# Substitutions in a minibinder against an HD domain-containing protein

The target is an HD domain-containing protein from Rhizobium leguminosarum.

Target sequence: MLGVAISITAEEHSRQTDKAGRPYIEHVIRVMQNCPMDPEIKTVGVLHDLVGDCPGWSLQRLKERGFSDRVCVSIDAMTKRDGESYEAFVARAGRDEIARHVKLADLRDNSDPARLSMLQDDQRARLTRKYYSAIEMLTKG

Starting binder: QAAEDLVEKYMDIAEMLEKYKQILKLFEEMLKEAEEYIASGNDSEEDRQAVKKIKKLIRKAKRKIRKLKKKLRRRRRRR

Backbone model:
Amino acid sequence: MLGVAISITAEEHSRQTDKAGRPYIEHVIRVMQNCPMDPEIKTVGVLHDLVGDCPGWSLQRLKERGFSDRVCVSIDAMTKRDGESYEAFVARAGRDEIARHVKLADLRDNSDPARLSMLQDDQRARLTRKYYSAIEMLTKG
Amino acid sequence: QAAEDLVEKYMDIAEMLEKYKQILKLFEEMLKEAEEYIASGNDSEEDRQAVKKIKKLIRKAKRKIRKLKKKLRRRRRRR
Repeated sequence: MLGVAISITAEEHSRQTDKAGRPYIEHVIRVMQNCPMDPEIKTVGVLHDLVGDCPGWSLQRLKERGFSDRVCVSIDAMTKRDGESYEAFVARAGRDEIARHVKLADLRDNSDPARLSMLQDDQRARLTRKYYSAIEMLTKG
Repeated sequence: QAAEDLVEKYMDIAEMLEKYKQILKLFEEMLKEAEEYIASGNDSEEDRQAVKKIKKLIRKAKRKIRKLKKKLRRRRRRR
């Protein structure tokens, strides 16, 4: 199923760009590559923003495509809910073993100095503190 | 004025070409990952079809790159 996940991401995110104008799939590939060598963890890594970013995709549709309940639960843990604080979201992701690995890989890629240097100074400082605090939360426990 | 408009159009084509080259490189990386997954003992019909879809995306990206290269050459000849 990992190859199926890769093909979905290639198709659905291919025209998406990040805030610096770079192809978004570059981030998704790095997240997958930085995940542990486990097909389920890499599957959640490559799909981690699909439900949040791509209209027409849902946990139900992923289940219908043949993804396991375990993968779908972890993708749900990676999907921030309306009204949920960032700290609560990170804590919830950390309680799922697969999502914890994926969220750490995601945060480490987002906090790469080369990527942060593309942001305005005030946003860069705020996001740096936010990401490092989240990494600390996920690694302490 | 016309010269500035031409330069801006030339830069847009060049920027689009660079974006498609980046996308092509990333699709080729994704293809490699999907093929390695199959080779590691996960050879299923679903994953074989996924590889075919990625190859199709690569072919489409290559065609777009060729079209943009032709437009860039034609714009350099026109003034």

All structures and outcomes described here come from computation, and none from measurement.

## The binder's N-terminal loop and helical face

Round 1 makes D5L in the starting design, which serves as the reference. Binder Asp5 lies in the N-terminal loop and has no lasting contact with the target. Computed binding stays about level, and the substitution is dropped. Leu5 only grazes target Arg15 and Gln16, probably burying too little surface to matter.

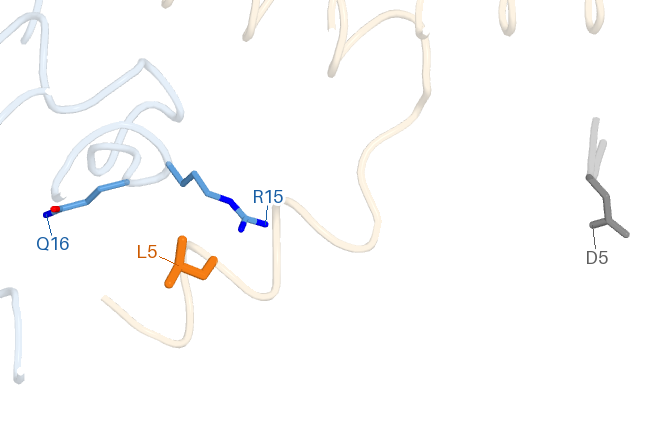
D5L near target Arg15 and Gln16, with the old binder overlaid on the new pose, the old side chain gray, the new one orange and target residues blue. Here and below, any dashes link polar atoms that lie close in one sampled model; a bond that most other predictions lack is treated as absent in the text.

Round 2 tries E29L+M30Q+D47T+I54Q. On the binder's first helix, Glu29 rests against target Ile29, and Met30 against target Ile6, Thr9, Ala10 and Ile29. On its second helix, Asp47 hydrogen-bonds to the backbone of target Met1, Gly3 and Val4, while Ile54 meets target Ser7. Computed binding goes down sharply, and the reference stands. The variant cannot be placed reliably on the target. Making two hydrophobic contact residues polar and removing the carboxylate at 47 could each be costly, but their effects cannot be separated.

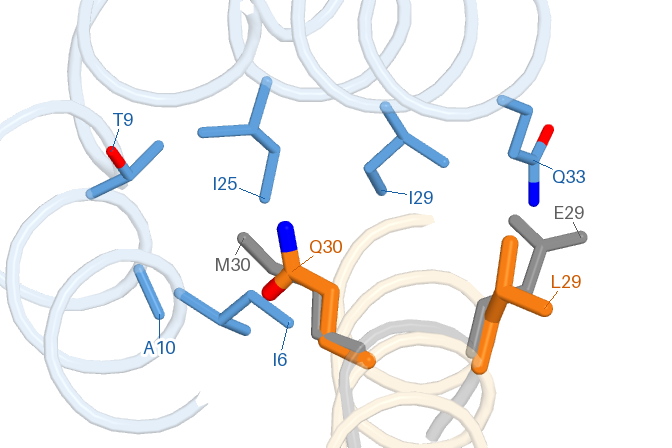
M30Q and E29L overlaid on the reference pose, near target Ile6, Thr9, Ala10, Ile29 and Gln33.

Round 3 tests K19F on the first helix, where binder Lys19 just reaches target Gly21. The variant is expected to bind about as well as the reference and is not kept. Phe19 lies against target Arg15, Thr17 and Pro23, and binder Ile23 gains contact with target Ser14 and Ile25. These added contacts do not explain the flat result.

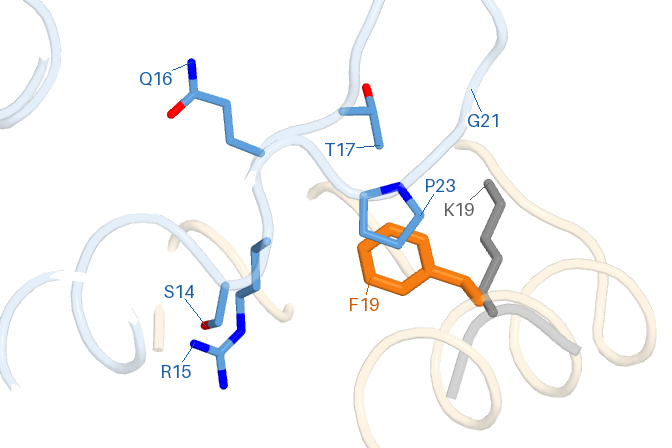
K19F beside target Ser14, Arg15, Thr17, Gly21 and Pro23.

Round 4 combines L26M+E33L+A50S+I54L. Binder Leu26 nestles among target Pro23, Ile25, Glu26 and Ile29, and binder Glu33 touches target Met32 and hydrogen-bonds to Gln33. Binder Ala50 and Ile54 face target Val4 and Ser7, respectively. This design is expected to be a much weaker binder and is set aside. Its position on the target is uncertain. Although three of the substitutions are mild, together they may spoil a close fit, and Leu33 cannot make a side-chain hydrogen bond.

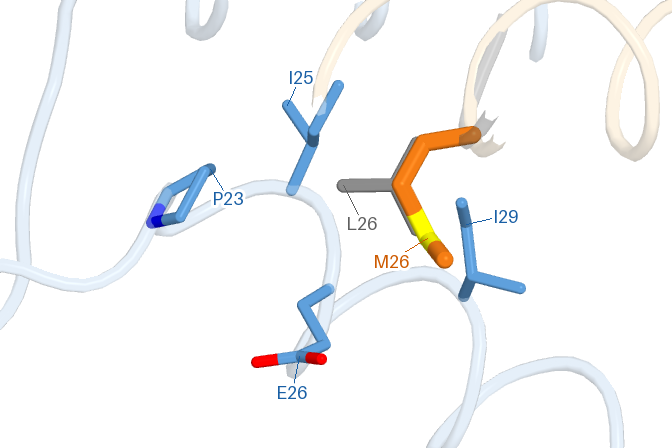
L26M overlaid on the reference pose, among target Pro23, Ile25, Glu26 and Ile29.

## The target's N-terminus and the binder's two helices

Round 5 makes D47E, lengthening the binder side chain that hydrogen-bonds to the backbone of target Met1, Gly3 and Val4. Computed binding goes up, and this design becomes the reference. Glu47 keeps those bonds and also presses against Met1 and Gly3. The first turn of a helix exposes backbone NH groups that suit a carboxylate, and the extra methylene probably lets glutamate cap this target helix with a snugger fit.

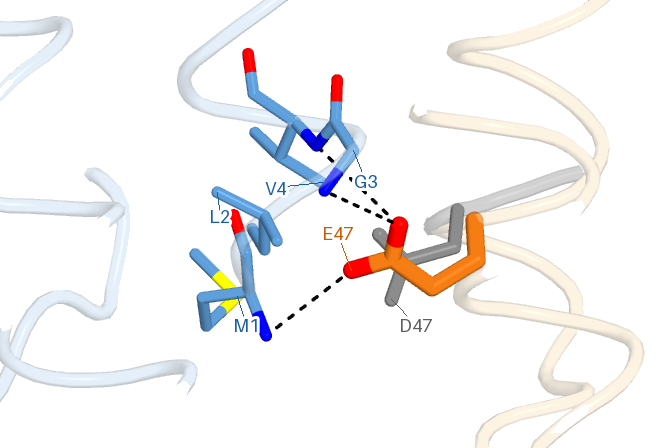
D47E at target Met1, Leu2, Gly3 and Val4.

Round 6 reverses a charge on the first helix with E18R. Binder Glu18 makes no sustained contact with the target. Computed binding hardly moves, so Glu18 stays. Arg18 is equally out of reach, which likely explains why its charge matters little.

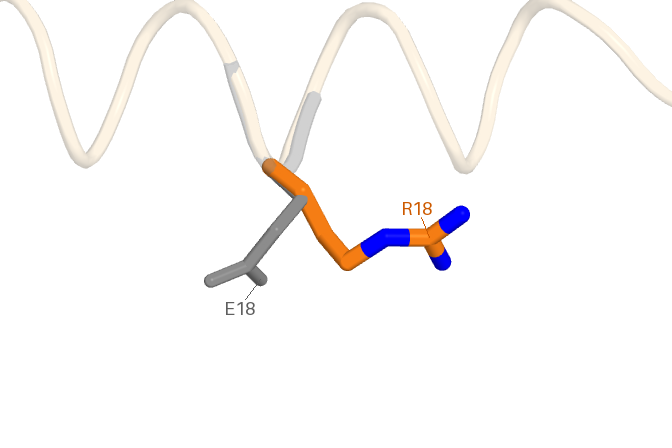
E18R, with no target residue near enough to draw.

Round 7 brings I23V+E29D+E33S+E47V. In the reference, binder Ile23 contacts target Pro23, binder Glu29 brushes target Ile29 and Gln33, and binder Glu33 lies on target Met32. Binder Glu47 caps the target's first helix. A steep drop in computed binding follows, and none of these substitutions is retained. No dependable pose emerges. Valine cannot accept the capping hydrogen bonds, and the other three side chains are all shortened, so the loss may have several sources.

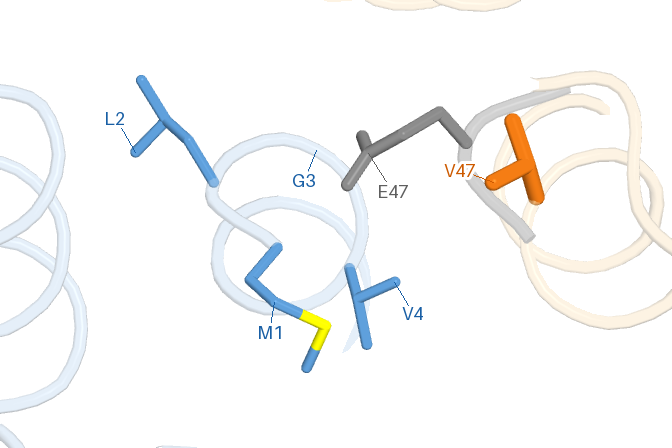
E47V beside target Met1, Leu2, Gly3 and Val4.

Round 8 tests Y37I, late in the first helix. Binder Tyr37 hydrogen-bonds to the backbone of target Met1 and leans on target Leu2 and Pro39. The variant is expected to be a far weaker binder and is discarded. This substitution alone leaves the complex without a well-defined arrangement. Isoleucine is hydrophobic but lacks both the long, flat ring and the hydroxyl, suggesting that this site needs tyrosine's reach and its hydrogen bond.

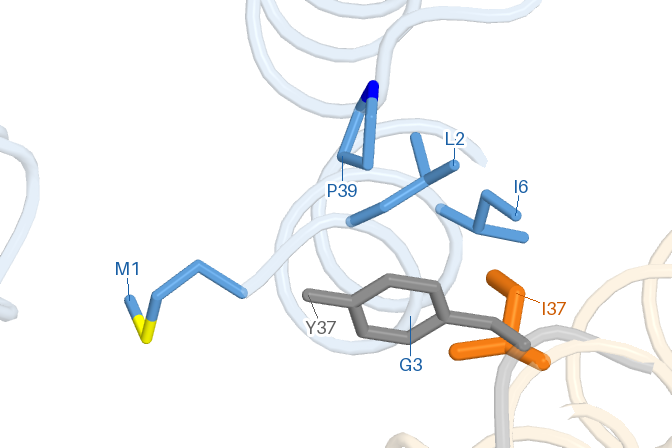
Y37I near target Met1, Leu2, Gly3, Ile6 and Pro39.

Round 9 tries A50L on the second helix, where the methyl group of binder Ala50 sits against target Val4. Computed binding goes down a long way, and Ala50 is kept. The variant finds no trustworthy pose. The helices probably approach too closely here to admit leucine.

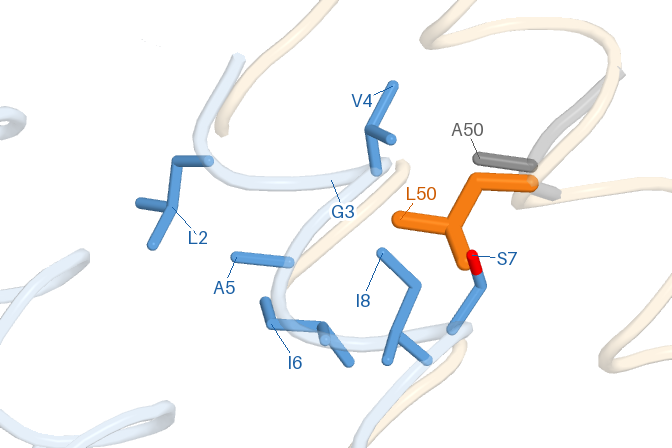
A50L overlaid on the reference pose, against target Gly3, Val4, Ser7 and their helical neighbors.

Round 10 introduces F27M+E29R+E33R+E46R. Binder Phe27 covers target Ala10, Ser14 and Ile25. Binder Glu29 skims target Ile29 and Gln33, binder Glu33 touches target Met32, and binder Glu46 forms a salt bridge with target Arg65. The result is expected to be a much weaker binder, leaving the reference in place. Where it would sit is unresolved. Arg46 could repel target Arg65, but the other charge reversals and the lost ring may matter as much.

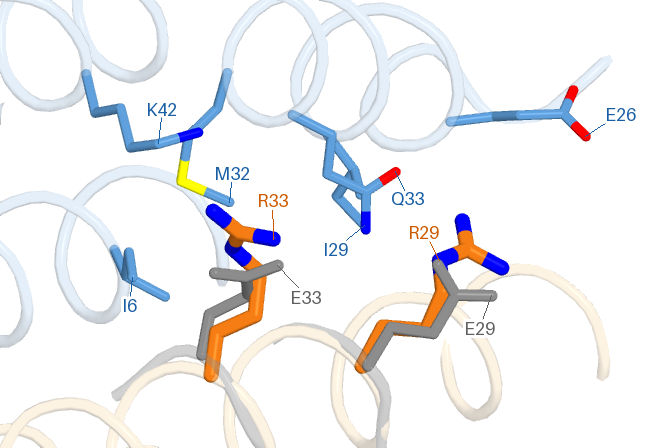
E33R and E29R overlaid on the reference pose, near target Glu26, Ile29, Met32, Gln33 and Lys42.

## The target's Arg15 loop and the interface rim

Round 11 combines E4V+D5L+K19H+F27H. Binder Glu4 and Asp5 have no persistent target contacts, binder Lys19 grazes target Thr17 and Gly21, and binder Phe27 covers target Ala10, Ser14 and Ile25. This design is expected to be a stronger binder and takes over as the reference.

The binder's N-terminal loop now lies along the target. Its Val4 contacts target Gln16 and Asp53, and Leu5 pairs backbone to backbone with target Thr17. Target Arg15 receives side-chain contact from binder Leu6, a backbone hydrogen bond from Val7 and a salt bridge from Glu8. Binder His19 hydrogen-bonds to the backbone of target Ser14 and touches Pro23, while binder His27 both contacts target Ala10 and hydrogen-bonds to its backbone. The salt bridge from binder Glu46 to target Arg65 disappears.

The strand-like pairing and the histidine bonds plausibly account for the gain. No single substitution can be credited, and D5L alone made little difference in round 1.

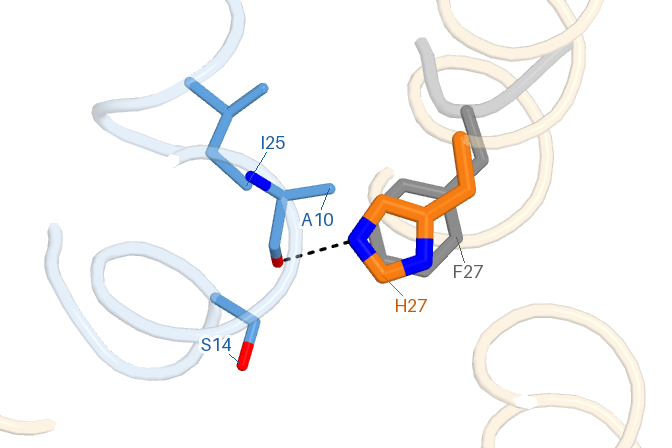
F27H beside target Ala10, Ser14 and Ile25.

Round 12 makes E46A on the second helix, where binder Glu46 now only brushes target Met1 and Val4. Computed binding is essentially unchanged, and the reference remains. Ala46 keeps a faint contact with Val4. With the salt bridge already gone, the glutamate apparently has little left to contribute.

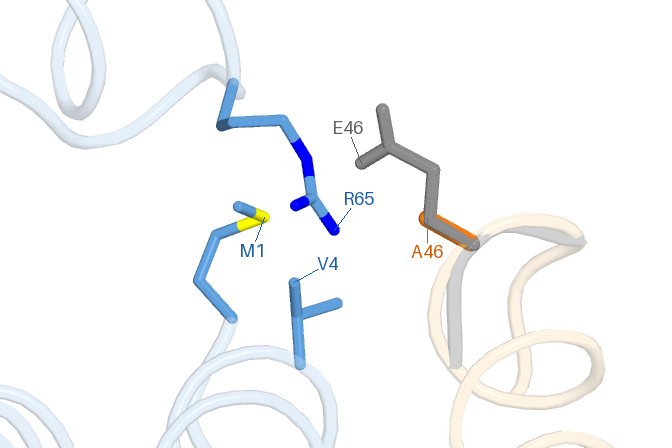
E46A near target Met1, Val4 and Arg65.

Round 13 tests L6N in the binder's loop, where Leu6 lies along target Arg15. The variant is expected to bind much like the reference and is not adopted. Asn6 scarcely reaches Arg15, binder Val4 leaves target Gln16, and binder Leu5 loses its backbone bond to target Thr17. The level outcome suggests that these particular loop contacts are dispensable.

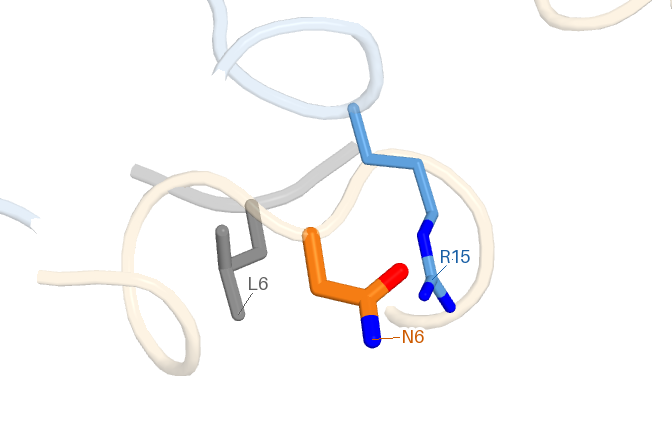
L6N next to target Arg15.

## Both ends of the interface

Round 14 tries L5Y+Y37A+E47L+I54S. Binder Leu5 pairs with the backbone of target Thr17, and binder Ile54 rests on target Ser7. Binder Tyr37 and Glu47 both hydrogen-bond to the target's N-terminal backbone, with Tyr37 also touching target Leu2 and Pro39. Computed binding goes down heavily, and the variant is dropped. No reliable placement is found. Removing both side chains that grip the target's N-terminus is a likely cause, in line with round 8, though the other substitutions may contribute.

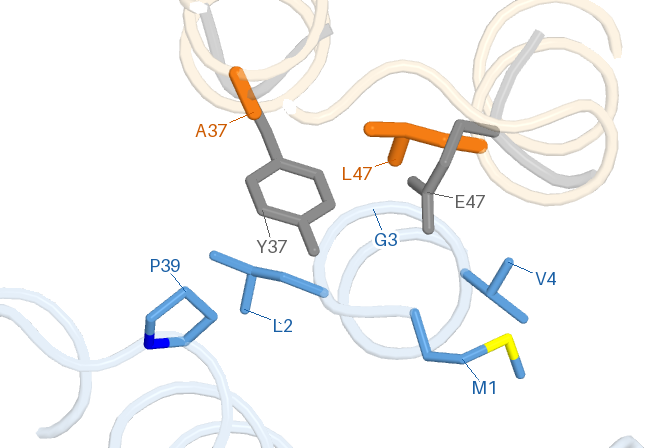
E47L and Y37A overlaid on the reference pose, near target Met1, Leu2, Gly3, Val4 and Pro39.

Round 15 brings L5V+L6P+A34P+Y37H. Binder Leu5 and Leu6 meet target Thr17 and Arg15, respectively. Binder Ala34 lightly touches target Gly3 and Ile6, and binder Tyr37 engages target Met1, Leu2 and Pro39. A far weaker binder is expected, so the reference holds.

Binder Val5 preserves the backbone pairing, Pro6 only skims target Arg15, and Pro34 keeps alanine's light contacts. His37 makes no stable contact. Binder Glu33 loses target Met32 and Gln33, and binder Glu47 loses its bond to target Met1, although binder Ala50 gains contact with target Gly3. Histidine may be too short to replace tyrosine, and proline may distort the first helix.

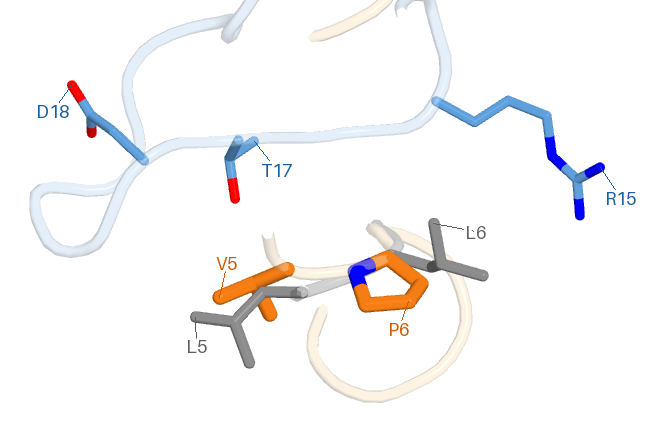
L5V and L6P beside target Arg15, Thr17 and Asp18.

Round 16 combines Q1E+L5Y+H19K+L26N. Binder Gln1 grazes target Lys19 and Asp53, and binder Leu5 pairs with target Thr17. Binder His19 engages target Ser14 and Pro23, while binder Leu26 sits among target Pro23, Ile25, Glu26 and Ile29. Computed binding goes down markedly, and the substitutions are rejected.

Binder Glu1 and Tyr5 make no lasting contacts, and the loop also loses its contact with target Gln16 and its packing and backbone bond with target Arg15. Binder Lys19 lacks the bond to target Ser14, and binder Asn26 loses target Pro23. A loosened loop and a polar amide on a largely hydrophobic patch may share the cost.

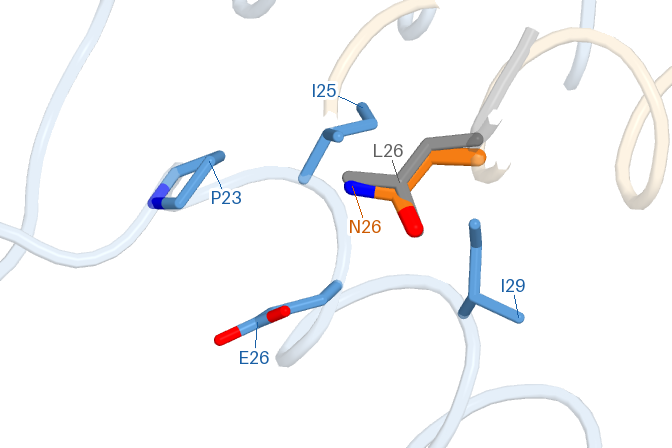
L26N among target Pro23, Ile25, Glu26 and Ile29.

## What the predictions favor

The best design is that of round 11, carrying E4V+D5L+K19H+F27H+D47E. It is expected to be a much stronger binder than the starting design, and its interface is predicted with confidence.

Final binder: QAAVLLVEKYMDIAEMLEHYKQILKLHEEMLKEAEEYIASGNDSEEERQAVKKIKKLIRKAKRKIRKLKKKLRRRRRRR

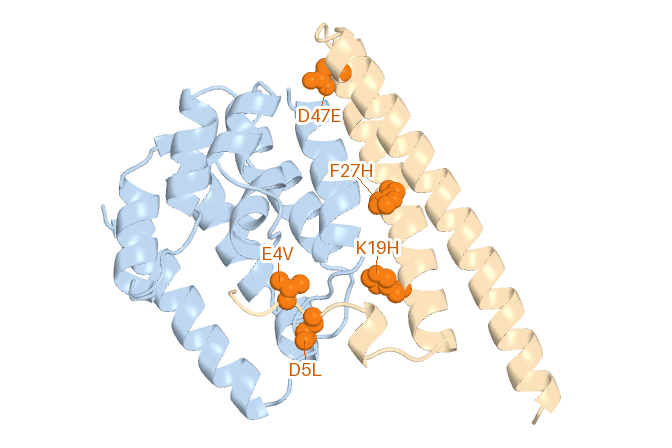
The final complex, with the target pale blue, the binder pale orange and the side chains that differ from the start as orange spheres.

The clearest preferences lie around the target's N-terminus, where single substitutions isolate them. The predictions favor binder Tyr37 for its ring and backbone hydrogen bond, glutamate over aspartate at 47 to cap the target helix, and a small alanine at 50.

Across the central face, they favor keeping binder Ile23, Leu26, Met30 and Ile54 hydrophobic, with Glu33 against target Met32 and Gln33, though the evidence comes only from combined substitutions. The same caution applies to the hydrogen-bonding histidines at binder positions 19 and 27, and to the loop that, with Val4 and Leu5, runs along target Arg15 to Thr17. Binder positions 6, 18 and 46 tolerate the single changes tried.

The predictions argue against replacing Tyr37 or adding bulk at 50. Less directly, they disfavor removing the carboxylate at 47, making the central hydrophobic residues polar, or placing proline in the first helix.